The target is a type 11 methyltransferase.

Target sequence: MMKALLLRMFGRPQGALGRLGGHIMARTNAELGVWTSGVLELAPTDRVLEIGFGPGVIVAHMSKLVPAGRVSGIDASPVMVEQARVRNSAAIRSGRVELKQGVAASLPFDDGAFDKVLAINSMQVWPDAMAGLREIRRVMKPGARIALGFTPYSGRSKAGLSETLAAAAFTDARTVDHAAKGFCVLATKPQDG

Starting minibinder sequence: MSNREEAIELIYEFLEALKNGDQKAVEKYGEQIYNLGEKVRVEQGEEVSDDLYDELAEILWAE

A model of the two together, with the target as the first chain:
């Protein structure tokens, strides 16, 4: 299969071809993220958090959709934080975007700060997925929604994801498929906590 | 020829080389595409180069 050959080739760290592969895979993740933000149905006043924002493409997209709200983000890579801050500099100056270095298991935000949370190809690299989900639940408002997106190239299957979210005390966990770009799992923080 | 048109030609040459098992051509076209993407980023900005990489990714994964 041509796609399997492309994945194997782009996974090799070499010169210009390896760098091209990095750009292609980063944009592939961004397309799923844009779609997933649509699944979340952002309102213009939403406070939105992205975990693992990478170069900040999805942050930039969402900041345009919440002109009366705010987009916050966290990424463990200082290189990614810098790139995302450059990409989003105007929105940061206007107060519509806030980007911090950090990890999912220790979010530098107050309880109940966010209406929506999004993470694309992120949960599989957290050292402790349950600790990350508990911190995400802490910073979500009651009734808020989370979407975890996964590209076909992530190696992540749907198996066990709804159960994992339920174990972290989310409700209504369900998978939403994209025809070509992967899937997300959507879930809700209960209204009573 | 615009940078976009050139990049699209190169990605189809890259795919053809890949189908033919011509590894030297694959590496050559891959390098040319990367260098062109960097030229676009420097000359036209990161948003334009990201849009270019979006289009190239769409072509690659459709084939």
């Amino acid at each position: 299969m041509m796609k399997a050959l492309l994945l194997r080739m782009f996974g090799r760290p070499q010169g210009a071809l390896g760098r091209l592969g990095g750009h292609i895979m980063a944009r592939t993740n961004a397309e799923l993220g844009v779609w997933t933000s649509g699944v979340l149905e952002l309102a213009p006043t939403d406070r939105v958090l992205e975990i693992g924002f990478g170069p900040g493409v999805i942050v930039a997209h969402m900041s345009k959709l919440v002109p009366a709200g705010r987009v916050s983000g966290i990424d463990a890579s200082p290189v990614m934080v810098e790139q995302a801050r450059v990409r989003n500099s105007a929105a940061i100056r206007s107060g519509r975007v806030e980007l911090k270095q950090g990890v999912a298991a220790s979010l530098p935000f107050d309880d109940g700060a966010f209406d929506k949370v999004l993470a694309i190809n992120s949960m599989q690299v957290w050292p402790d997925a349950m600790a990350g989900l508990r911190e995400i639940r802490r910073v979500m408002k009651p009734g808020a929604r989370i979407a975890l997106g996964f590209t076909p190239y992530s190696g992540r299957s749907k198996a066990g994801l709804s159960e994992t979210l339920a174990a972290a005390a989310f409700t209504d966990a369900r998978t939403v498929d994209h025809a070509a770009k992967g899937f997300c799992v959507l879930a809700t923080k209960p209204q009573d906590g | 020829m615009s940078n976009r048109e050139e990049a699209i030609e190169l990605i189809y040459e890259f795919l053809e080389a890949l189908k033919n098992g011509d590894q030297k051509a694959v590496e050559k076209y891959g390098e040319q595409i990367y260098n062109l993407g960097e030229k676009v980023r420097v000359e036209q900005g990161e948003e334009v180069s990201d849009d270019l990489y979006d289009e190239l990714a769409e072509i690659l994964w459709a084939e």

All structures and effects on binding described here are computed, not measured.

What happens when the binder takes the mutation L56E in helix 3? Predicted affinity falls. L56 only grazes the target's I24, yet the glutamate variant cannot be placed reliably on the target. A charge may be unwelcome beside that nonpolar side chain, or the leucine may support the binder's own fold.

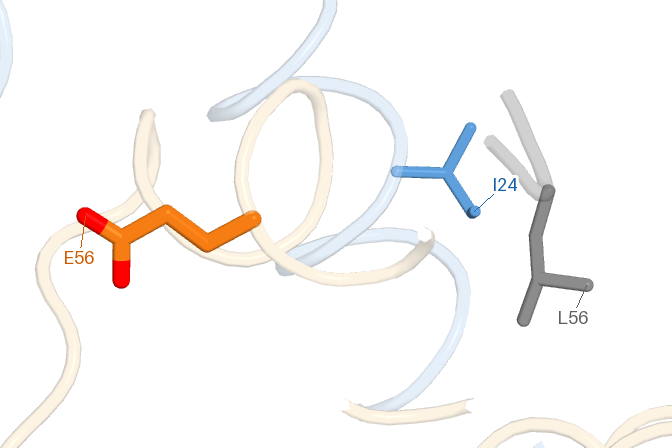
L56E beside target I24, laid onto the earlier pose, with the old side chain gray, the new one orange and the target's residues blue. The close-ups each come from a single predicted structure, whose polar contacts are dashed; the text counts only contacts that most of the models share.

How does I33Y, in helix 2, compare with the start? It is inferior by the score. The isoleucine rests against target L20, whereas tyrosine leaves the binding mode uncertain. The larger ring probably lacks room here.

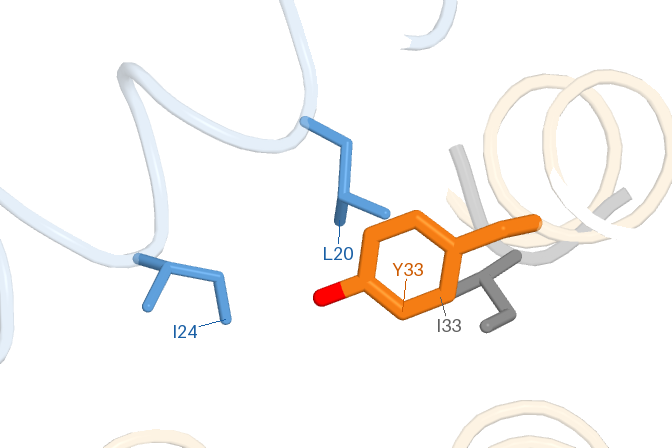
I33Y on the earlier pose, with target L20 and I24.

What does D54P do in helix 3? It is expected to reduce affinity. D54 lies against target R27, and with proline no convincing complex emerges. Proline lacks the backbone NH that a helix uses for hydrogen bonding, so the damage may extend beyond the lost contact.

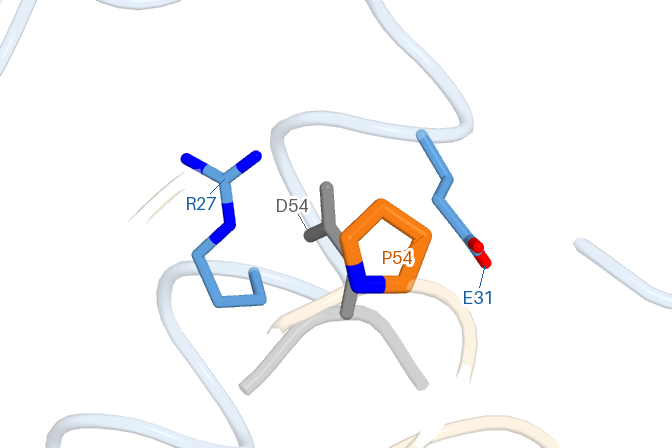
D54P on the earlier pose, with target R27 and E31.

What about E27K/D50S, which replaces acids in helices 2 and 3? The pair is computed to be unfavorable. Binder E27 merely brushes target L17, while binder D50 forms a salt bridge with target R87; the variant has no dependable placement. Losing the bridge is a plausible cause, though neither mutation is tested alone.

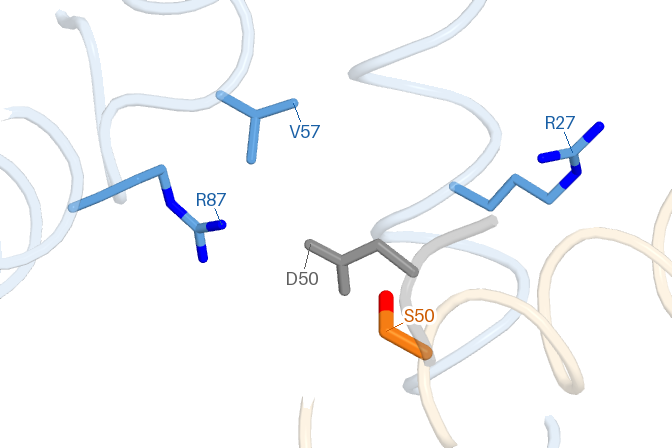
D50S with target R27, V57 and R87.

Does E63Q, at the binder's C-terminal tip, make a difference? Predicted affinity rises, and this variant replaces the start as the current lead. The glutamate has no lasting partner, but glutamine settles against target M2. A neutral amide is presumably easier than a charge to hold beside methionine.

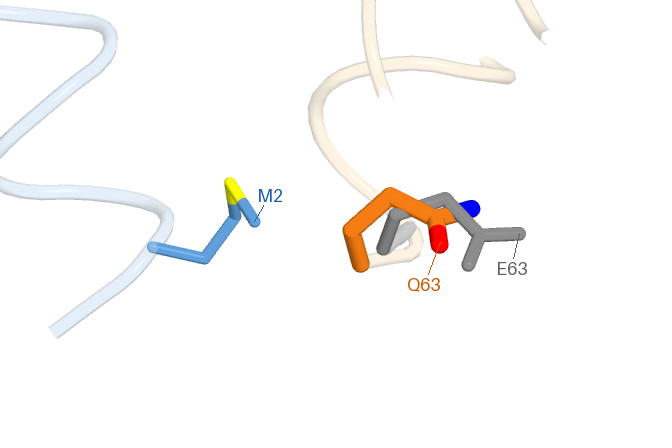
E63Q beside target M2, with the old binder laid onto the new pose.

How does the current lead respond to V26F/E38D in helix 2? Predicted affinity is about the same, so the pair is set aside. V26 skims target M9 and L17, whereas phenylalanine lies against target L5, R8 and L17. Shortening E38 removes its faint contact with target H23. Elsewhere, binder F14 reaches target L5 and binder Q23 hydrogen-bonds to target R8, but binder L18 and L60 lose target L6, and binder W61 loses target L7. These changes may cancel.

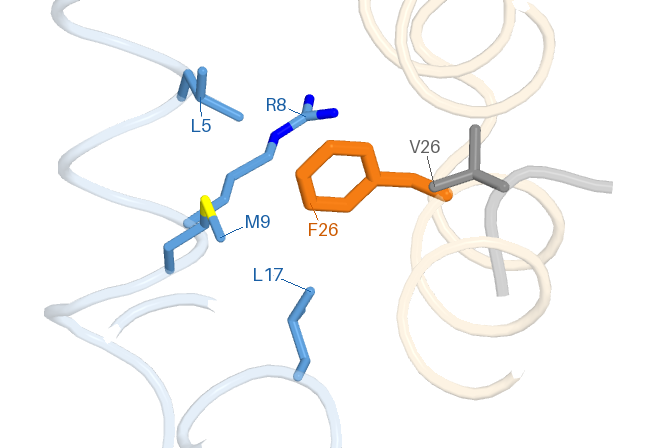
V26F with target L5, R8, M9 and L17.

What does D54P do with Q63 in place? It brings a large predicted loss. In the current lead, D54 both leans on target R27 and forms a salt bridge with it, while the proline variant again has no clear binding mode. Removing the charge and distorting the helix could both contribute.

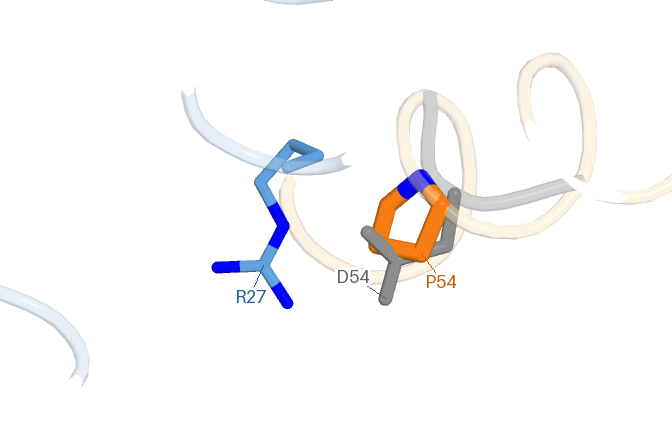
D54P on the earlier pose, beside target R27.

What comes of placing arginines in helices 1 and 2 with K19R/V26R? The score hardly moves, and the current lead stands. Binder R19 meets target M2 just as lysine does, and binder R26 makes fuller contact with target M9 than valine does. Arginine's hydrocarbon stem can lie along methionine, but here that appears to offer no net advantage.

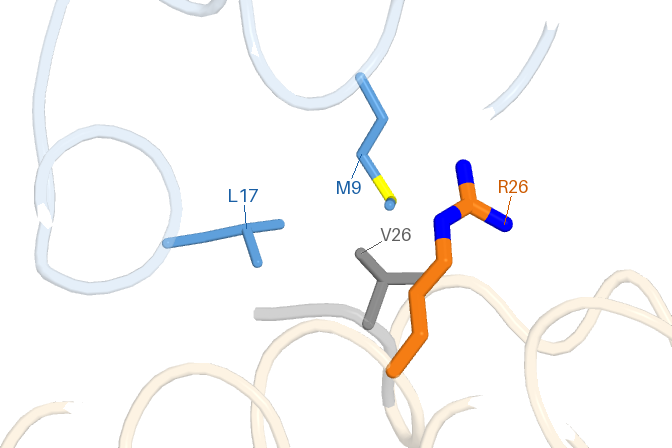
V26R with target M9 and L17.

What follows from W61D, near the end of helix 3? Predicted affinity falls sharply. The tryptophan nestles among target K3, L6, L7, I24, M25, T28 and Y153, and hydrogen-bonds to T28. With aspartate, the complex cannot be modelled with confidence. A small, charged group seems a poor substitute for a broad ring in this largely nonpolar pocket.

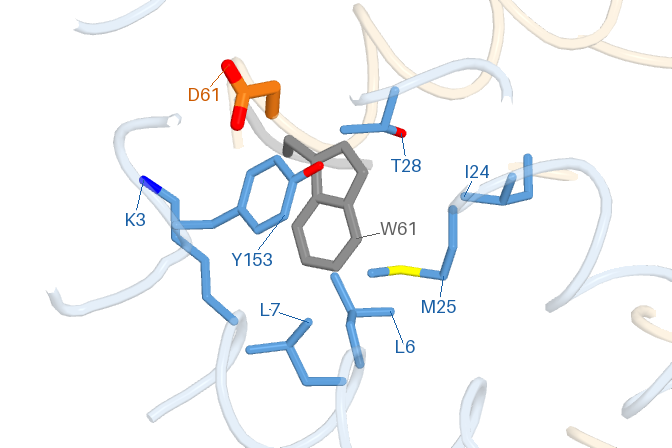
W61D on the earlier pose, among target K3, L6, L7, I24, M25, T28 and Y153.

And L60A/W61F, in the same stretch of helix? This trial gives a predicted loss. L60 contacts target L6, F10 and I24, whereas alanine only just reaches L6. Phenylalanine keeps target K3, L6, L7 and Y153 and adds F10, but gives up I24, M25 and T28, including the hydrogen bond. Binder L15 picks up target L6, while binder D50 loses a salt bridge to target R27. The smaller side chains probably underfill the site, although their effects cannot be separated.

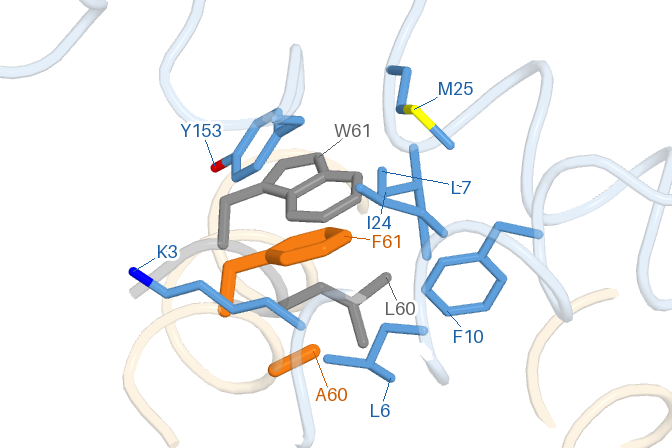
L60A/W61F among target K3, L6, L7, F10, I24, M25 and Y153.

Back in helix 2, how does I33T fare? It is expected to enhance affinity and joins E63Q in the current lead. Threonine touches target L20 as isoleucine does, and binder F14 gains contact with target L6. The local contact does not explain the gain, but together with I33Y it suggests that a compact residue lets the binder seat better.

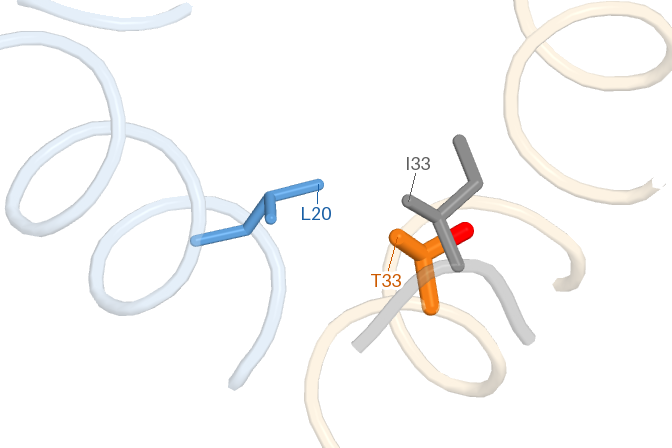
I33T beside target L20.

What if E46F exchanges an acid for an aromatic ring in helix 3? The exchange is computed to be favorable and is carried forward. Glutamate's salt bridge to target R87 gives way to phenylalanine packing against target V86 and R87, and binder Y34 gains a hydrogen bond to target Q83. Covering valine and the arginine side chain may be worth more than an ion pair that competes with water.

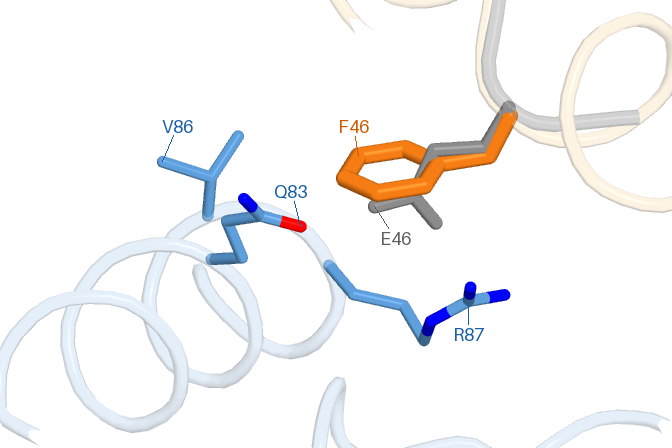
E46F with target Q83, V86 and R87, the old binder laid onto the new pose.

Where does L10K/G37V, in helices 1 and 2, leave the design? It is superior by the score, and both mutations enter the current lead. Neither position holds a target contact before or after, although binder E27 now rests on target L17. The contacts explain little. Replacing flexible glycine might steady helix 2, but neither mutation can be credited alone.

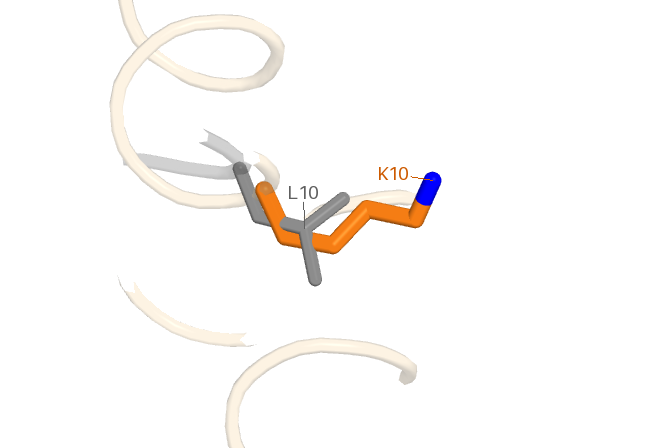
L10K, with no target residue close enough to be drawn.

What is the effect of Y53K/W61Y in helix 3? The pair is expected to reduce affinity greatly. Y53 lies against target H23, while W61 fills its pocket, now including target F10, and hydrogen-bonds to target T28. The variant yields no trustworthy arrangement. Tyrosine may not reproduce tryptophan's shape and bonding geometry, and lysine may be repelled by the target's nearby arginines; either could be responsible.

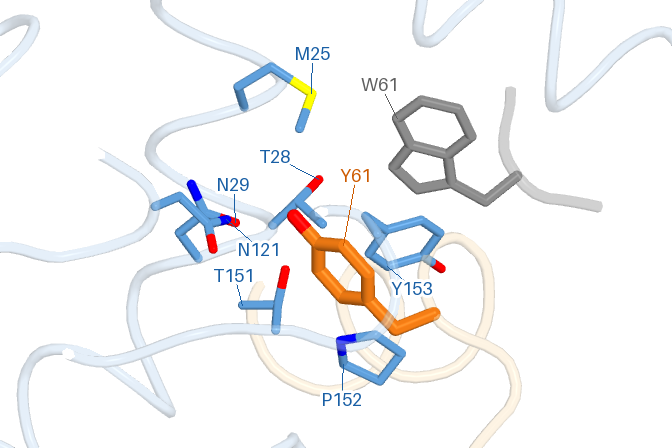
W61Y on the earlier pose, with target residues including M25, T28 and Y153.

How does V26W in helix 2 compare? Predicted affinity is essentially unchanged, so valine stays. Tryptophan presses on target M9, where valine lightly touches M9 and L17, but binder L18 loses target L5 and binder E27 loses target L17. Added bulk here seems to trade one contact for another.

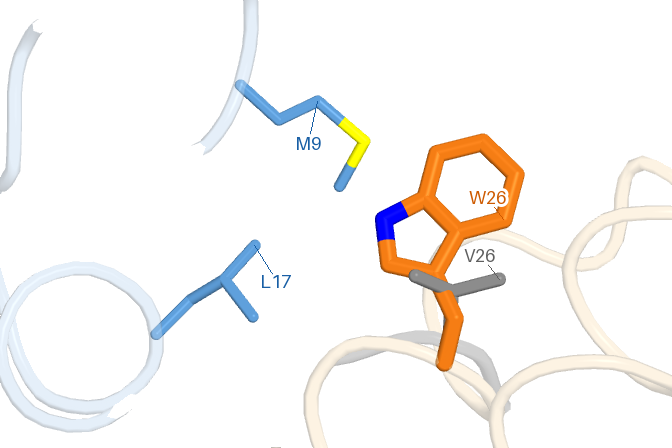
V26W with target M9 and L17.

What happens with L18D/F46I, in helices 1 and 3? The predicted loss is large, and the current lead is kept. The binder shifts to a different pose. L18 sits among target M2, L5, L6 and M9, whereas aspartate contacts target A16 and R19, hydrogen-bonding to the A16 backbone and forming a salt bridge with R19. Binder position 46 leaves target V86 and R87 for A180. A charge may drive helix 1 off its nonpolar patch, though F46I could share the blame.

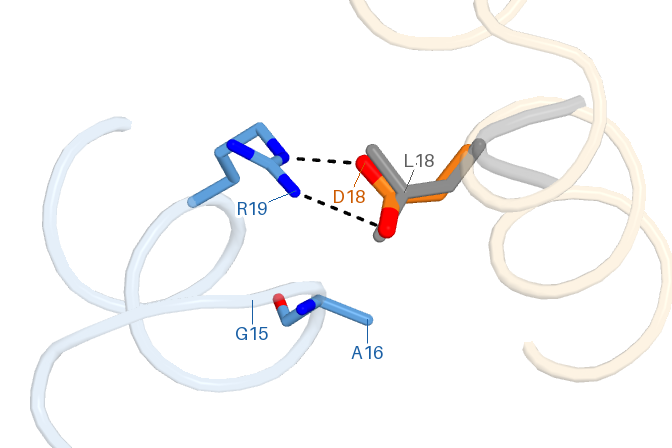
L18D with target G15, A16 and R19, the old binder laid onto the new pose.

The best design overall carries L10K/I33T/G37V/E46F/E63Q. It is far superior to the start by the score, and its interface is modelled with confidence.

Final sequence: MSNREEAIEKIYEFLEALKNGDQKAVEKYGEQTYNLVEKVRVEQGFEVSDDLYDELAEILWAQ

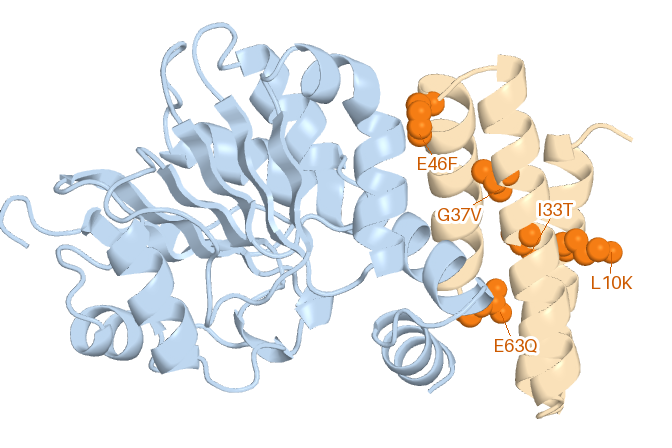
The whole final complex, with the target pale blue, the binder pale orange and the side chains that differ from the start as orange spheres.

What, then, does this target want from a binder? The predictions favor a nonpolar core in which binder F14, L18, A57 and L60 cover the surface formed by target M2, L5, L6, M9, F10, L17 and I24, with binder W61 filling the pocket beside target T28. Around this core, they favor keeping binder Y53 against target H23, and the acids at binder positions 50 and 54 facing target R27, with D50 also reaching target R87. They prefer compact threonine at binder position 33, phenylalanine at 46 and neutral glutamine at 63, and support K10 and V37 only as a pair.

Larger residues at binder position 26 bring no predicted gain. The changes to avoid are proline at 54, tyrosine at 33 and acids at 56 or 61. Paired mutations also caution, less directly, against a charge at 18 or 53, losing the acid at 50, and shrinking L60 or W61.